Side-chain replacements in a nanobody against an XRE-family regulator

The target was a helix-turn-helix XRE-family transcriptional regulator from Termititenax.

Target sequence: MGLKQIFIANLRKIRRAAGLSQMQLAFHCNTAPSYIGEIEIGRRFPSIEMIEKIAAALQVQPQLLFADQPRAPRRTTPRDFSFLPETLKKDLLKRVTAATQKVLQKY

Starting nanobody, numbered sequentially along the chain: QLQLVESGGGLVQAGGSMRLSCAASGSIIDDQMGWHRQAPGKQRELVAAIKKEETDYDDSVKGRFTISRDNTKNTVYLQMNSLKVEDTAVYYCARTATRRSRVRIYWGQGTQVTVSS

Predicted structure:
């Protein structure tokens, strides 16, 4: 599988997992509304700068978009949506609280 | 600081029309502008977007909604025709901009649209 086809397959998979339509991802990348759709049908391929914007909008590392298809990619969370999964919110709050308490104890 | 202020929402009967406006405090000529909506108990969804001359729509509103803008007034519009009860939501204007290779999204306060049967 060529590098372009790997990118398109990973883009589609990661975008769908993030719950984003093609138009929503284009909006998050500040591109023309049709741009992501044109990439996914193979009519366009993004520049390196645009690949980084796409990865940022999907909240993944850019190299994940080129990862080997047989492995299910692990993504770093959180996603930039109106809400996070409740378990993630609790974990983030716990980590922030622990860090704050550690700082105060040094005082 | 760019501010976005929506107006034009309200109550309308199914089959009716309504036009929303979004006034920006600064130039929007190079930005992607969009209208999002959030119905009770649902996630916020993008229904229409415009960048320069190119527009696109969510399938649920194609043929019924039209996004446009007036760059001299820094204003974006959403013309909503053939309204359905399912279109009931808070509608938010949004702007995206790129600064130092980062994309930021700016939101308006939202305007309620209620479609009664």
């Amino acid at each position: 599988m060529g590098l372009k086809q790997i990118f398109i397959a990973n883009l589609r998979k990661i975008r769908r997992a993030a719950g984003l339509s093609q138009m929503q991802l284009a909006f998050h990348c500040n591109t023309a509304p049709s741009y992501i759709g044109e990439i996914e049908i193979g009519r366009r391929f993004p520049s390196i700068e645009m690949i980084e914007k796409i990865a940022a909008a999907l909240q993944v590392q850019p190299q994940l978009l080129f990862a080997d298809q047989p492995r299910a990619p692990r993504r770093t969370t959180p996603r930039d949506f109106s809400f996070l999964p409740e378990t993630l919110k609790k974990d983030l709050l716990k980590r922030v609280t622990a860090a704050t308490q550690k700082v105060l104890q040094k005082y | 600081q760019l501010q976005l202020v929506e107006s034009g929402g309200g109550l309308v009967q199914a089959g009716g029309s309504m036009r929303l406006s979004c006034a920006a405090s600064g130039s929007i000529i190079d930005d992607q502008m969009g209208w999002h909506r959030q119905a009770p108990g649902k996630q916020r969804e993008l229904v229409a977007a415009i960048k320069k001359e190119e527009t696109d729509y969510d399938d649920s509103v194609k043929g019924r909604f039209t996004i446009s803008r007036d760059n001299t007034k820094n204003t974006v519009y959403l013309q909503m025709n053939s309204l359905k009860v399912e279109d009931t939501a808070v509608y938010y204007c949004a702007r995206t901009a790129t600064r130092r290779s980062r994309v930021r999204i700016y939101w308006g306060q939202g305007t309620q649209v209620t479609v009664s049967s």

All structures and binding effects described here were predicted by computation, and none was observed in an experiment.

Once T98E was introduced into CDR3, the nanobody was predicted to bind about as before. T98 had formed a hydrogen bond with target N30, whereas the longer glutamate lay against target K53 and made a salt bridge with it. One polar interaction apparently compensated for the other, and the starting nanobody remained the parent sequence.

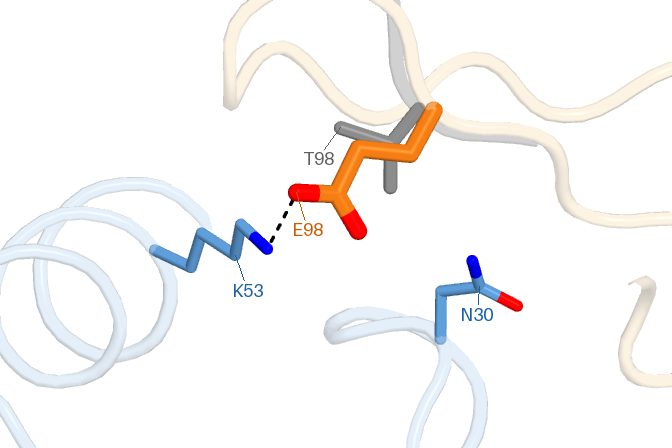
T98E beside target N30 and K53, with the old side chain in gray, the new one in orange and target residues in blue. In every panel, a dashed line is a polar contact in that particular model; the text counts only contacts that most of the models share.

The next entry, A94V in CDR3, was a predicted regression from the parent sequence. A94 had rested against target F27, and the valine design yielded no reliable model of the complex. A branched side chain may have been too bulky so close to the aromatic ring, and alanine was retained.

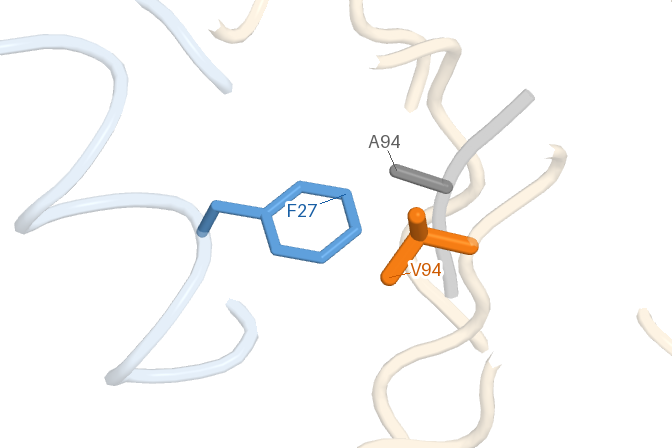
A94V with target F27.

Q32F in CDR1 merited attention because it was predicted to improve binding. The glutamine had touched target F27 and hydrogen-bonded to the backbone of target A26, F27 and T31. Phenylalanine gave up those bonds but lay against target A26, F27 and P33, while its own backbone still bonded to target N30. Elsewhere, binder W107 gained contact with target F27 as binder L46 lost it, binder K51 left target A32, and binder T96 lost its hydrogen bond to target N30. This largely nonpolar patch seemed to suit a hydrophobic residue better than an amide, and the design became the parent sequence.

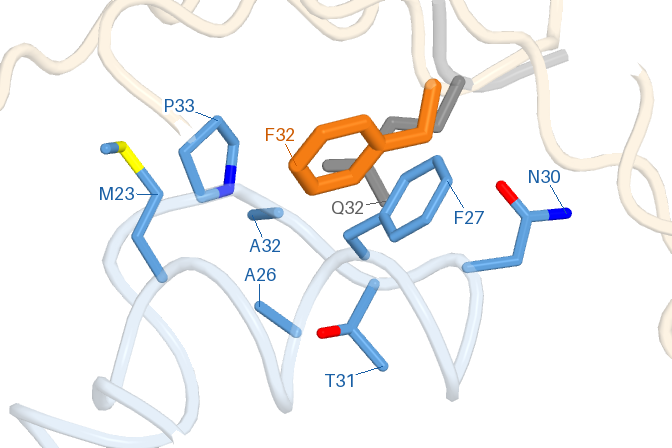
Q32F among target residues including A26, F27, N30, T31 and P33.

With D56H in CDR2, the nanobody was expected to bind more loosely. The aspartate had touched target M23, and histidine reached both M23 and P33 of the target. The added contact did not explain the decline, although the larger ring or the lost negative charge may have mattered. D56 was kept.

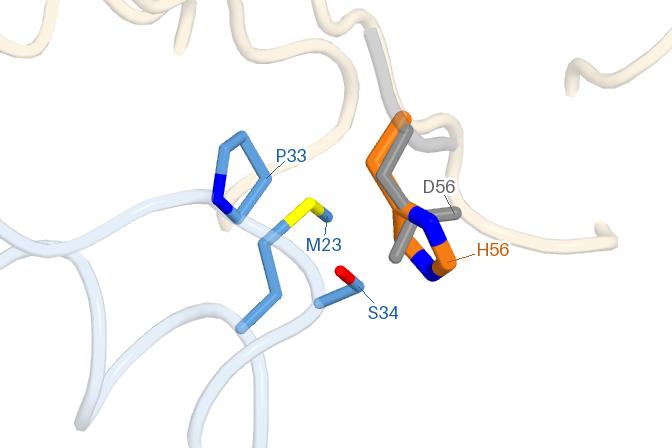
D56H with target M23, P33 and S34.

The design combining F32R in CDR1 with Y57H in CDR2 was a large predicted regression and was discarded. Binder F32 had covered target A26, F27 and P33, while binder Y57 had only grazed target M23. No dependable placement was found for the new design. A charged arginine would plausibly suit the nonpolar patch poorly, but its effect could not be separated from that of the histidine.

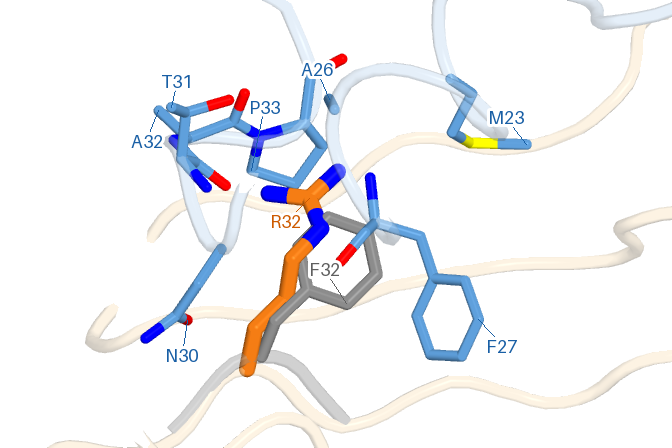
F32R, with the variant superimposed on the parent's pose, near target A26, F27, N30 and P33.

T96L in CDR3 was of interest because it severely impaired predicted binding. The threonine had fitted against target F27 and N30 and hydrogen-bonded to the backbone of that F27. Leucine is larger and has no hydroxyl, and either difference might explain why the complex could no longer be modelled with confidence. The parent sequence was unchanged.

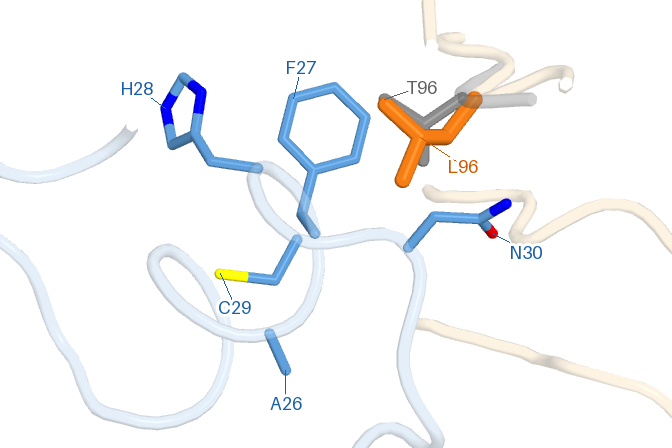
T96L, with the variant superimposed on the parent's pose, beside target residues A26 to N30.

Once K51F was made in CDR2, the nanobody was predicted to bind more tightly. The lysine had hydrogen-bonded to target N30 and touched target T31, whereas the phenyl ring lay along target N30, T31 and A32. Binder T98 and V103 also came into contact with target K53, the threonine forming a hydrogen bond. Broader packing by a less flexible side chain, together with these CDR3 contacts, probably outweighed the lost bond. K51F joined Q32F in the parent sequence.

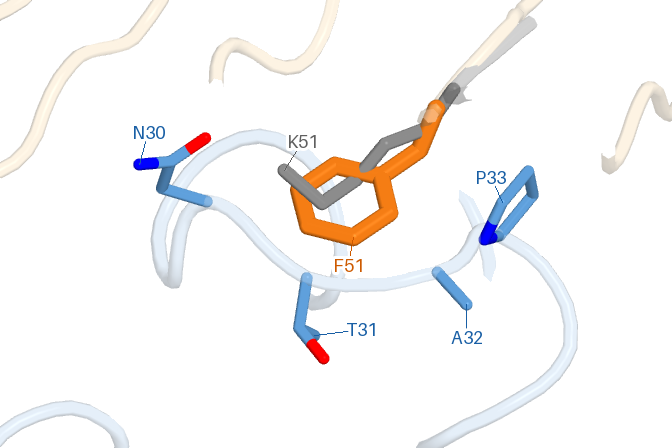
K51F with target N30, T31, A32 and P33.

The following entry, E54H in CDR2, fell far below the parent sequence in predicted binding. The glutamate had rested on target P33 and hydrogen-bonded to both the backbone and the side chain of target S34. Histidine made no lasting contact with the target, and binder T98 no longer packed against target K53. The reach of glutamate and its ability to accept hydrogen bonds appeared important here, and it was retained.

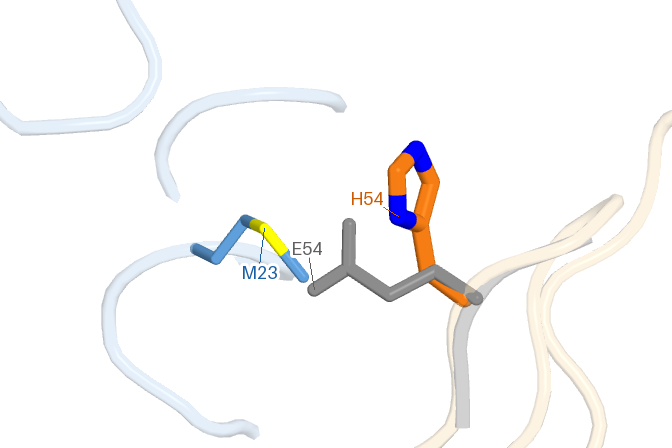
E54H, with the parent binder superimposed on the new pose, shown with target M23.

V103P in CDR3 deserved a look because it weakened computed binding. The valine had contacted target C29, N30 and K53, and proline kept only C29 and K53. Binder T98 also lost its hold on target K53, although binder I105 gained contact with target H28. Proline restricts the backbone and may have shifted the loop unfavorably. The replacement was not carried forward.

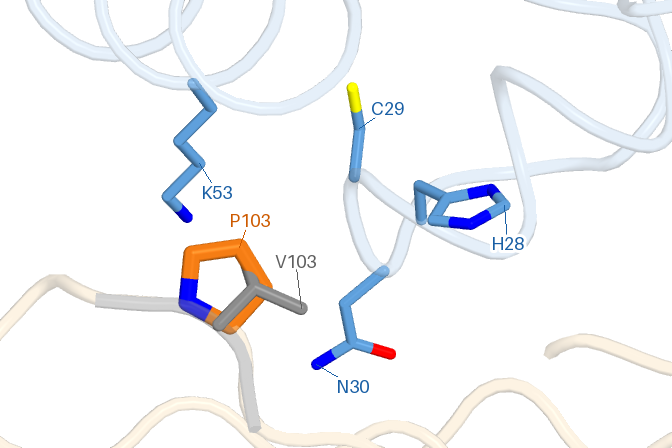
V103P with target H28, C29, N30 and K53.

With F32Q and T96G made together, the nanobody was predicted to bind much more loosely. Glutamine stayed against target F27 and bonded to the backbone of target T31, but lost the ring's contacts with target A26 and P33. Glycine offered only a backbone hydrogen bond to target N30, in place of threonine's packing and its bond to the target F27 backbone. Binder W107 also left target F27, and new contacts from binder L46, V103 and I105 evidently did not compensate. Both replacements could have contributed, and neither was kept.

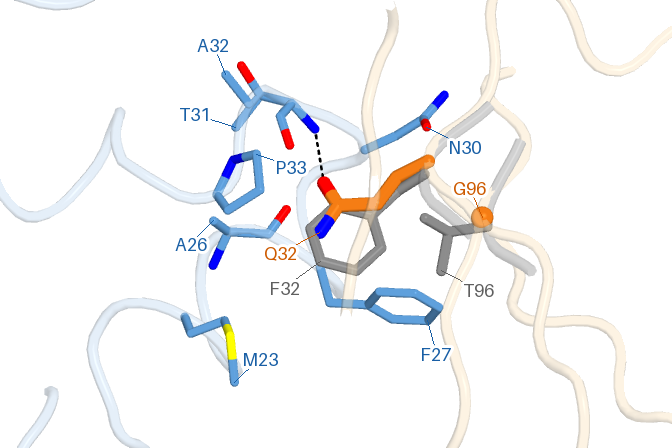
F32Q and T96G among target residues including A26, F27, N30, T31 and P33.

The V103L design marked a large predicted regression from the parent sequence. Leucine touched the same target residues as valine, namely C29, N30 and K53, so its own contacts did not account for the result. As with proline, however, binder T98 lost its hydrogen bond and packing with target K53. This suggested that valine, which was retained, helped to position the rest of the loop.

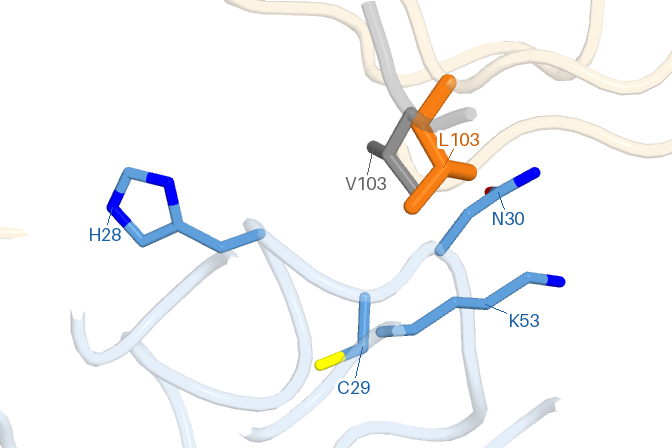
V103L with target H28, C29, N30 and K53.

D31K in CDR1 was notable because it was predicted to impair binding greatly. The aspartate had only brushed target N30, and lysine had no persistent contact, but the surrounding interface changed. Binder F32 lost its backbone hydrogen bond to target N30, binder F51 lost contact with the same residue, and binder T96 lost its bond to the target F27 backbone, while binder F32 and L46 gained some packing. The charge reversal may have acted indirectly by altering the shape of CDR1. D31 stayed in the parent sequence.

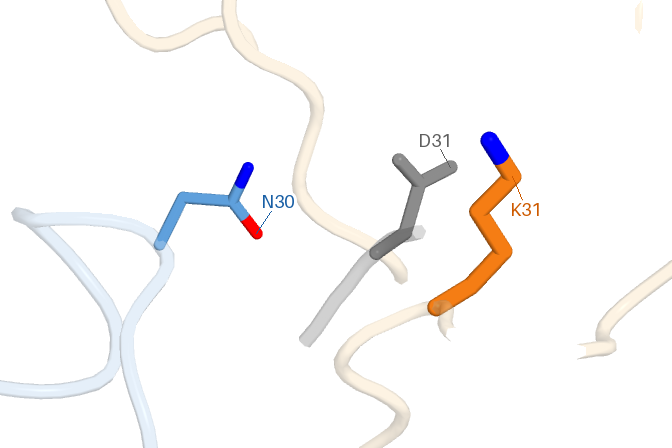
D31K with target N30.

Once T55D in CDR2 and T98G in CDR3 were introduced, modelled binding was far looser. T55 had made marginal contact with target P33, and aspartate made no stable contact at all. T98 had hydrogen-bonded to target N30 and K53 and lain against the latter, whereas glycine scarcely reached N30. The loss of these interactions was a plausible cause, though an effect of the new charge at position 55 could not be excluded. The design was set aside.

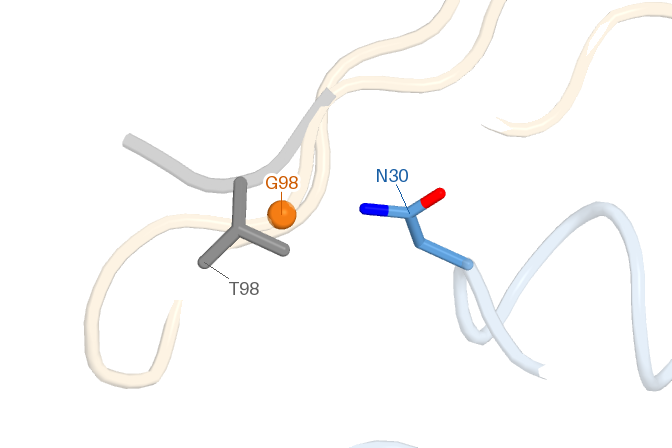
T98G, with the parent binder superimposed on the new pose, shown with target N30.

The entry pairing F32I with A94V was a steep predicted decline from the parent sequence and was dropped. Both original residues had contacted target F27, and no trustworthy complex emerged after their replacement. A94V had already been unfavorable alone, and two branched side chains might have crowded the target's ring, but the share due to isoleucine remained unknown.

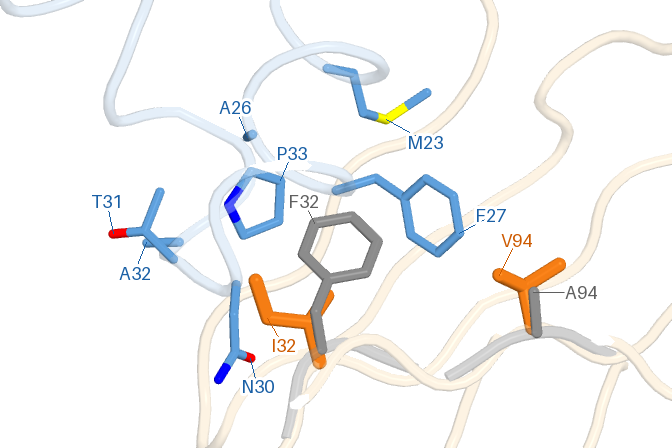
F32I and A94V, with the variant superimposed on the parent's pose, near target A26, F27, N30 and P33.

F32A with M33L, both in CDR1, merited a look because the pair improved predicted binding. Alanine gave up the ring's contacts with target A26 and P33, but sat against target F27 and N30 and preserved the backbone hydrogen bond to N30. Binder L33 lightly touched target F27, where methionine had made no regular contact. Binder L46 returned to target F27 as binder W107 left it, binder A49 lost target P33, and binder S101 gained packing and a hydrogen bond with target E49. The nanobody may have settled into a better overall fit, although neither replacement could be credited alone. Both entered the parent sequence.

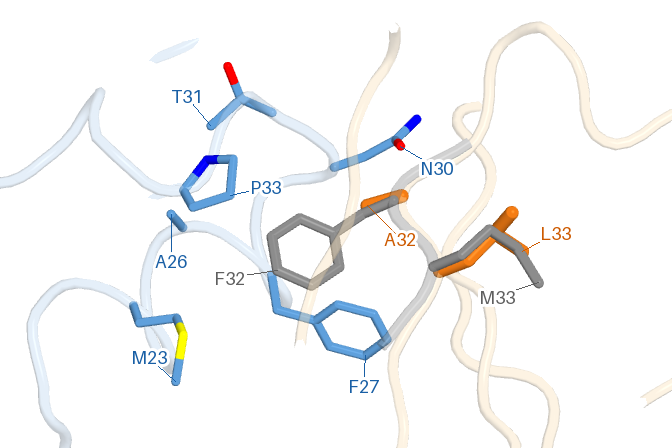
F32A and M33L among target residues including A26, F27, N30 and P33.

With A32Q and T98D in the nanobody, binding was expected to be much weaker. Glutamine added hydrogen bonds to the backbone of target F27 and T31 but lost alanine's packing against target N30. Aspartate formed a salt bridge with target K53, in place of threonine's packing there and its hydrogen bonds to target N30 and K53. Binder T96 also gained a bond to target N30. The new polar interactions may not have repaid the cost of removing these groups from water, but the two effects were not separated. Neither replacement was retained.

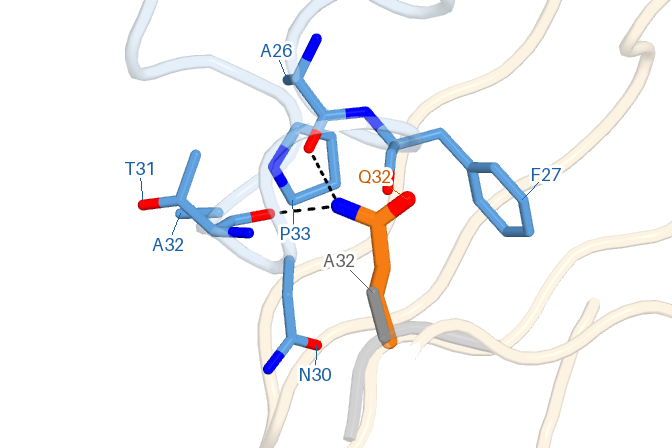
Binder A32Q among target residues including F27, N30 and T31.

The design carrying Y57L and V103I was a major predicted regression from the parent sequence. Binder Y57 had been at the fringe of target M23, while binder V103 had fitted against target C29, N30 and K53. The new complex was too uncertain for contacts to be assigned. The result agreed with the earlier sensitivity of position 103, though losing the tyrosine may also have mattered, and the design was not kept.

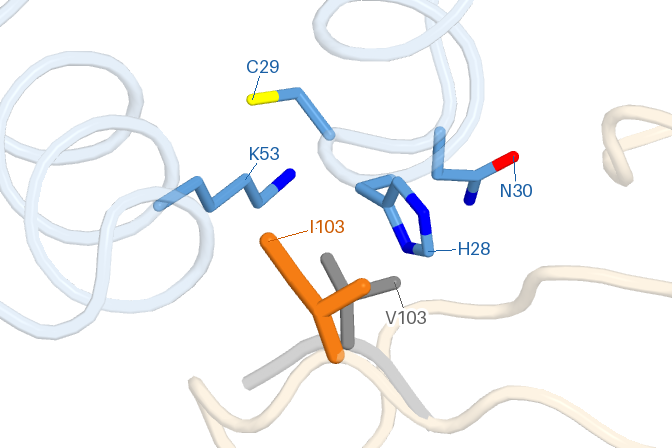
V103I, with the variant superimposed on the parent's pose, beside target H28, C29, N30 and K53.

E54L was informative because it reduced predicted binding. Leucine touched target A32, but lost glutamate's contact with target P33 and its hydrogen bonds to target S34. A new bond between binder T96 and target N30 apparently did not make up the difference. As with histidine, the outcome suggested that this site preferred a carboxylate able to reach target S34, and E54 remained.

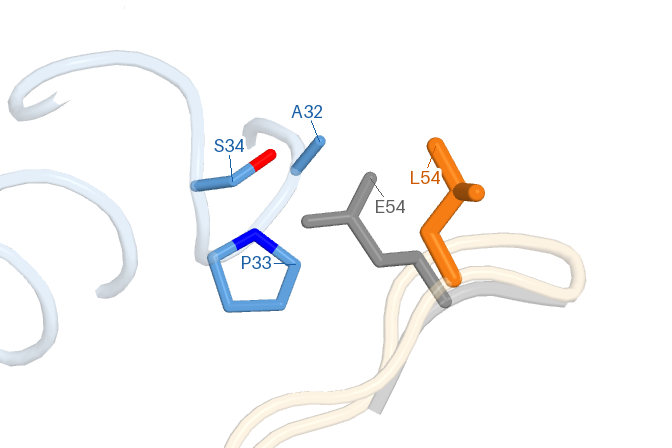
E54L with target A32, P33 and S34.

The best design overall carried Q32A, M33L and K51F relative to the starting nanobody. It was predicted to bind far better than the start, and its interface was modelled with confidence.

Final sequence: QLQLVESGGGLVQAGGSMRLSCAASGSIIDDALGWHRQAPGKQRELVAAIFKEETDYDDSVKGRFTISRDNTKNTVYLQMNSLKVEDTAVYYCARTATRRSRVRIYWGQGTQVTVSS

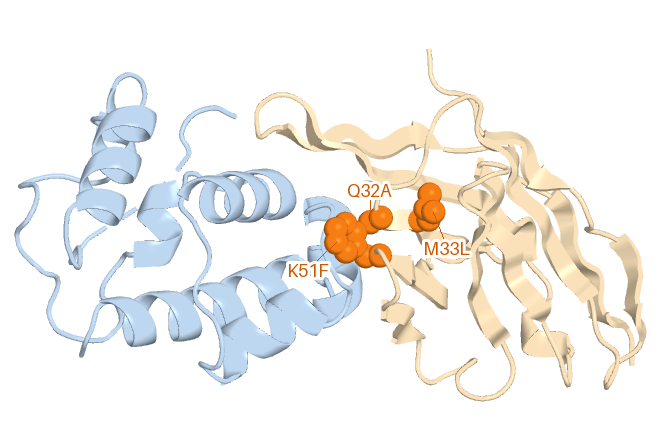
The whole final complex, with the target in pale blue, the binder in pale orange and the side chains of Q32A, M33L and K51F as orange spheres.

Taken together, the predictions favored a binder that surrounded target F27 without crowding it, using A32, H36, L46, A94 and T96. Alanine was preferred to valine at binder position 94, and threonine at 96 supplied both packing and a hydrogen bond to the target backbone. At binder position 32, phenylalanine did better than glutamine, and alanine accompanied by L33 did better still. In CDR2, the models favored an aromatic ring at 51 along target N30 to A32, glutamate at 54 bonded to target S34, and aspartate over histidine at 56 beside target M23 and P33. In CDR3, they favored valine at 103 against target C29, N30 and K53, with binder T98 bonded to target N30 and K53 and binder S101 to target E49, although glutamate at 98 had been tolerated in the starting nanobody.

The predictions argued against added bulk at binder positions 94 and 96, proline or leucine at 103, loss of the carboxylate at 54, and charge reversal at 31, even though that residue hardly touched the target. Added hydrogen bonds or salt bridges did not by themselves ensure tighter predicted binding. The favored designs adjusted nonpolar packing while preserving the hydrogen bonds from the backbone of binder residue 32 to target N30 and from binder E54 to target S34.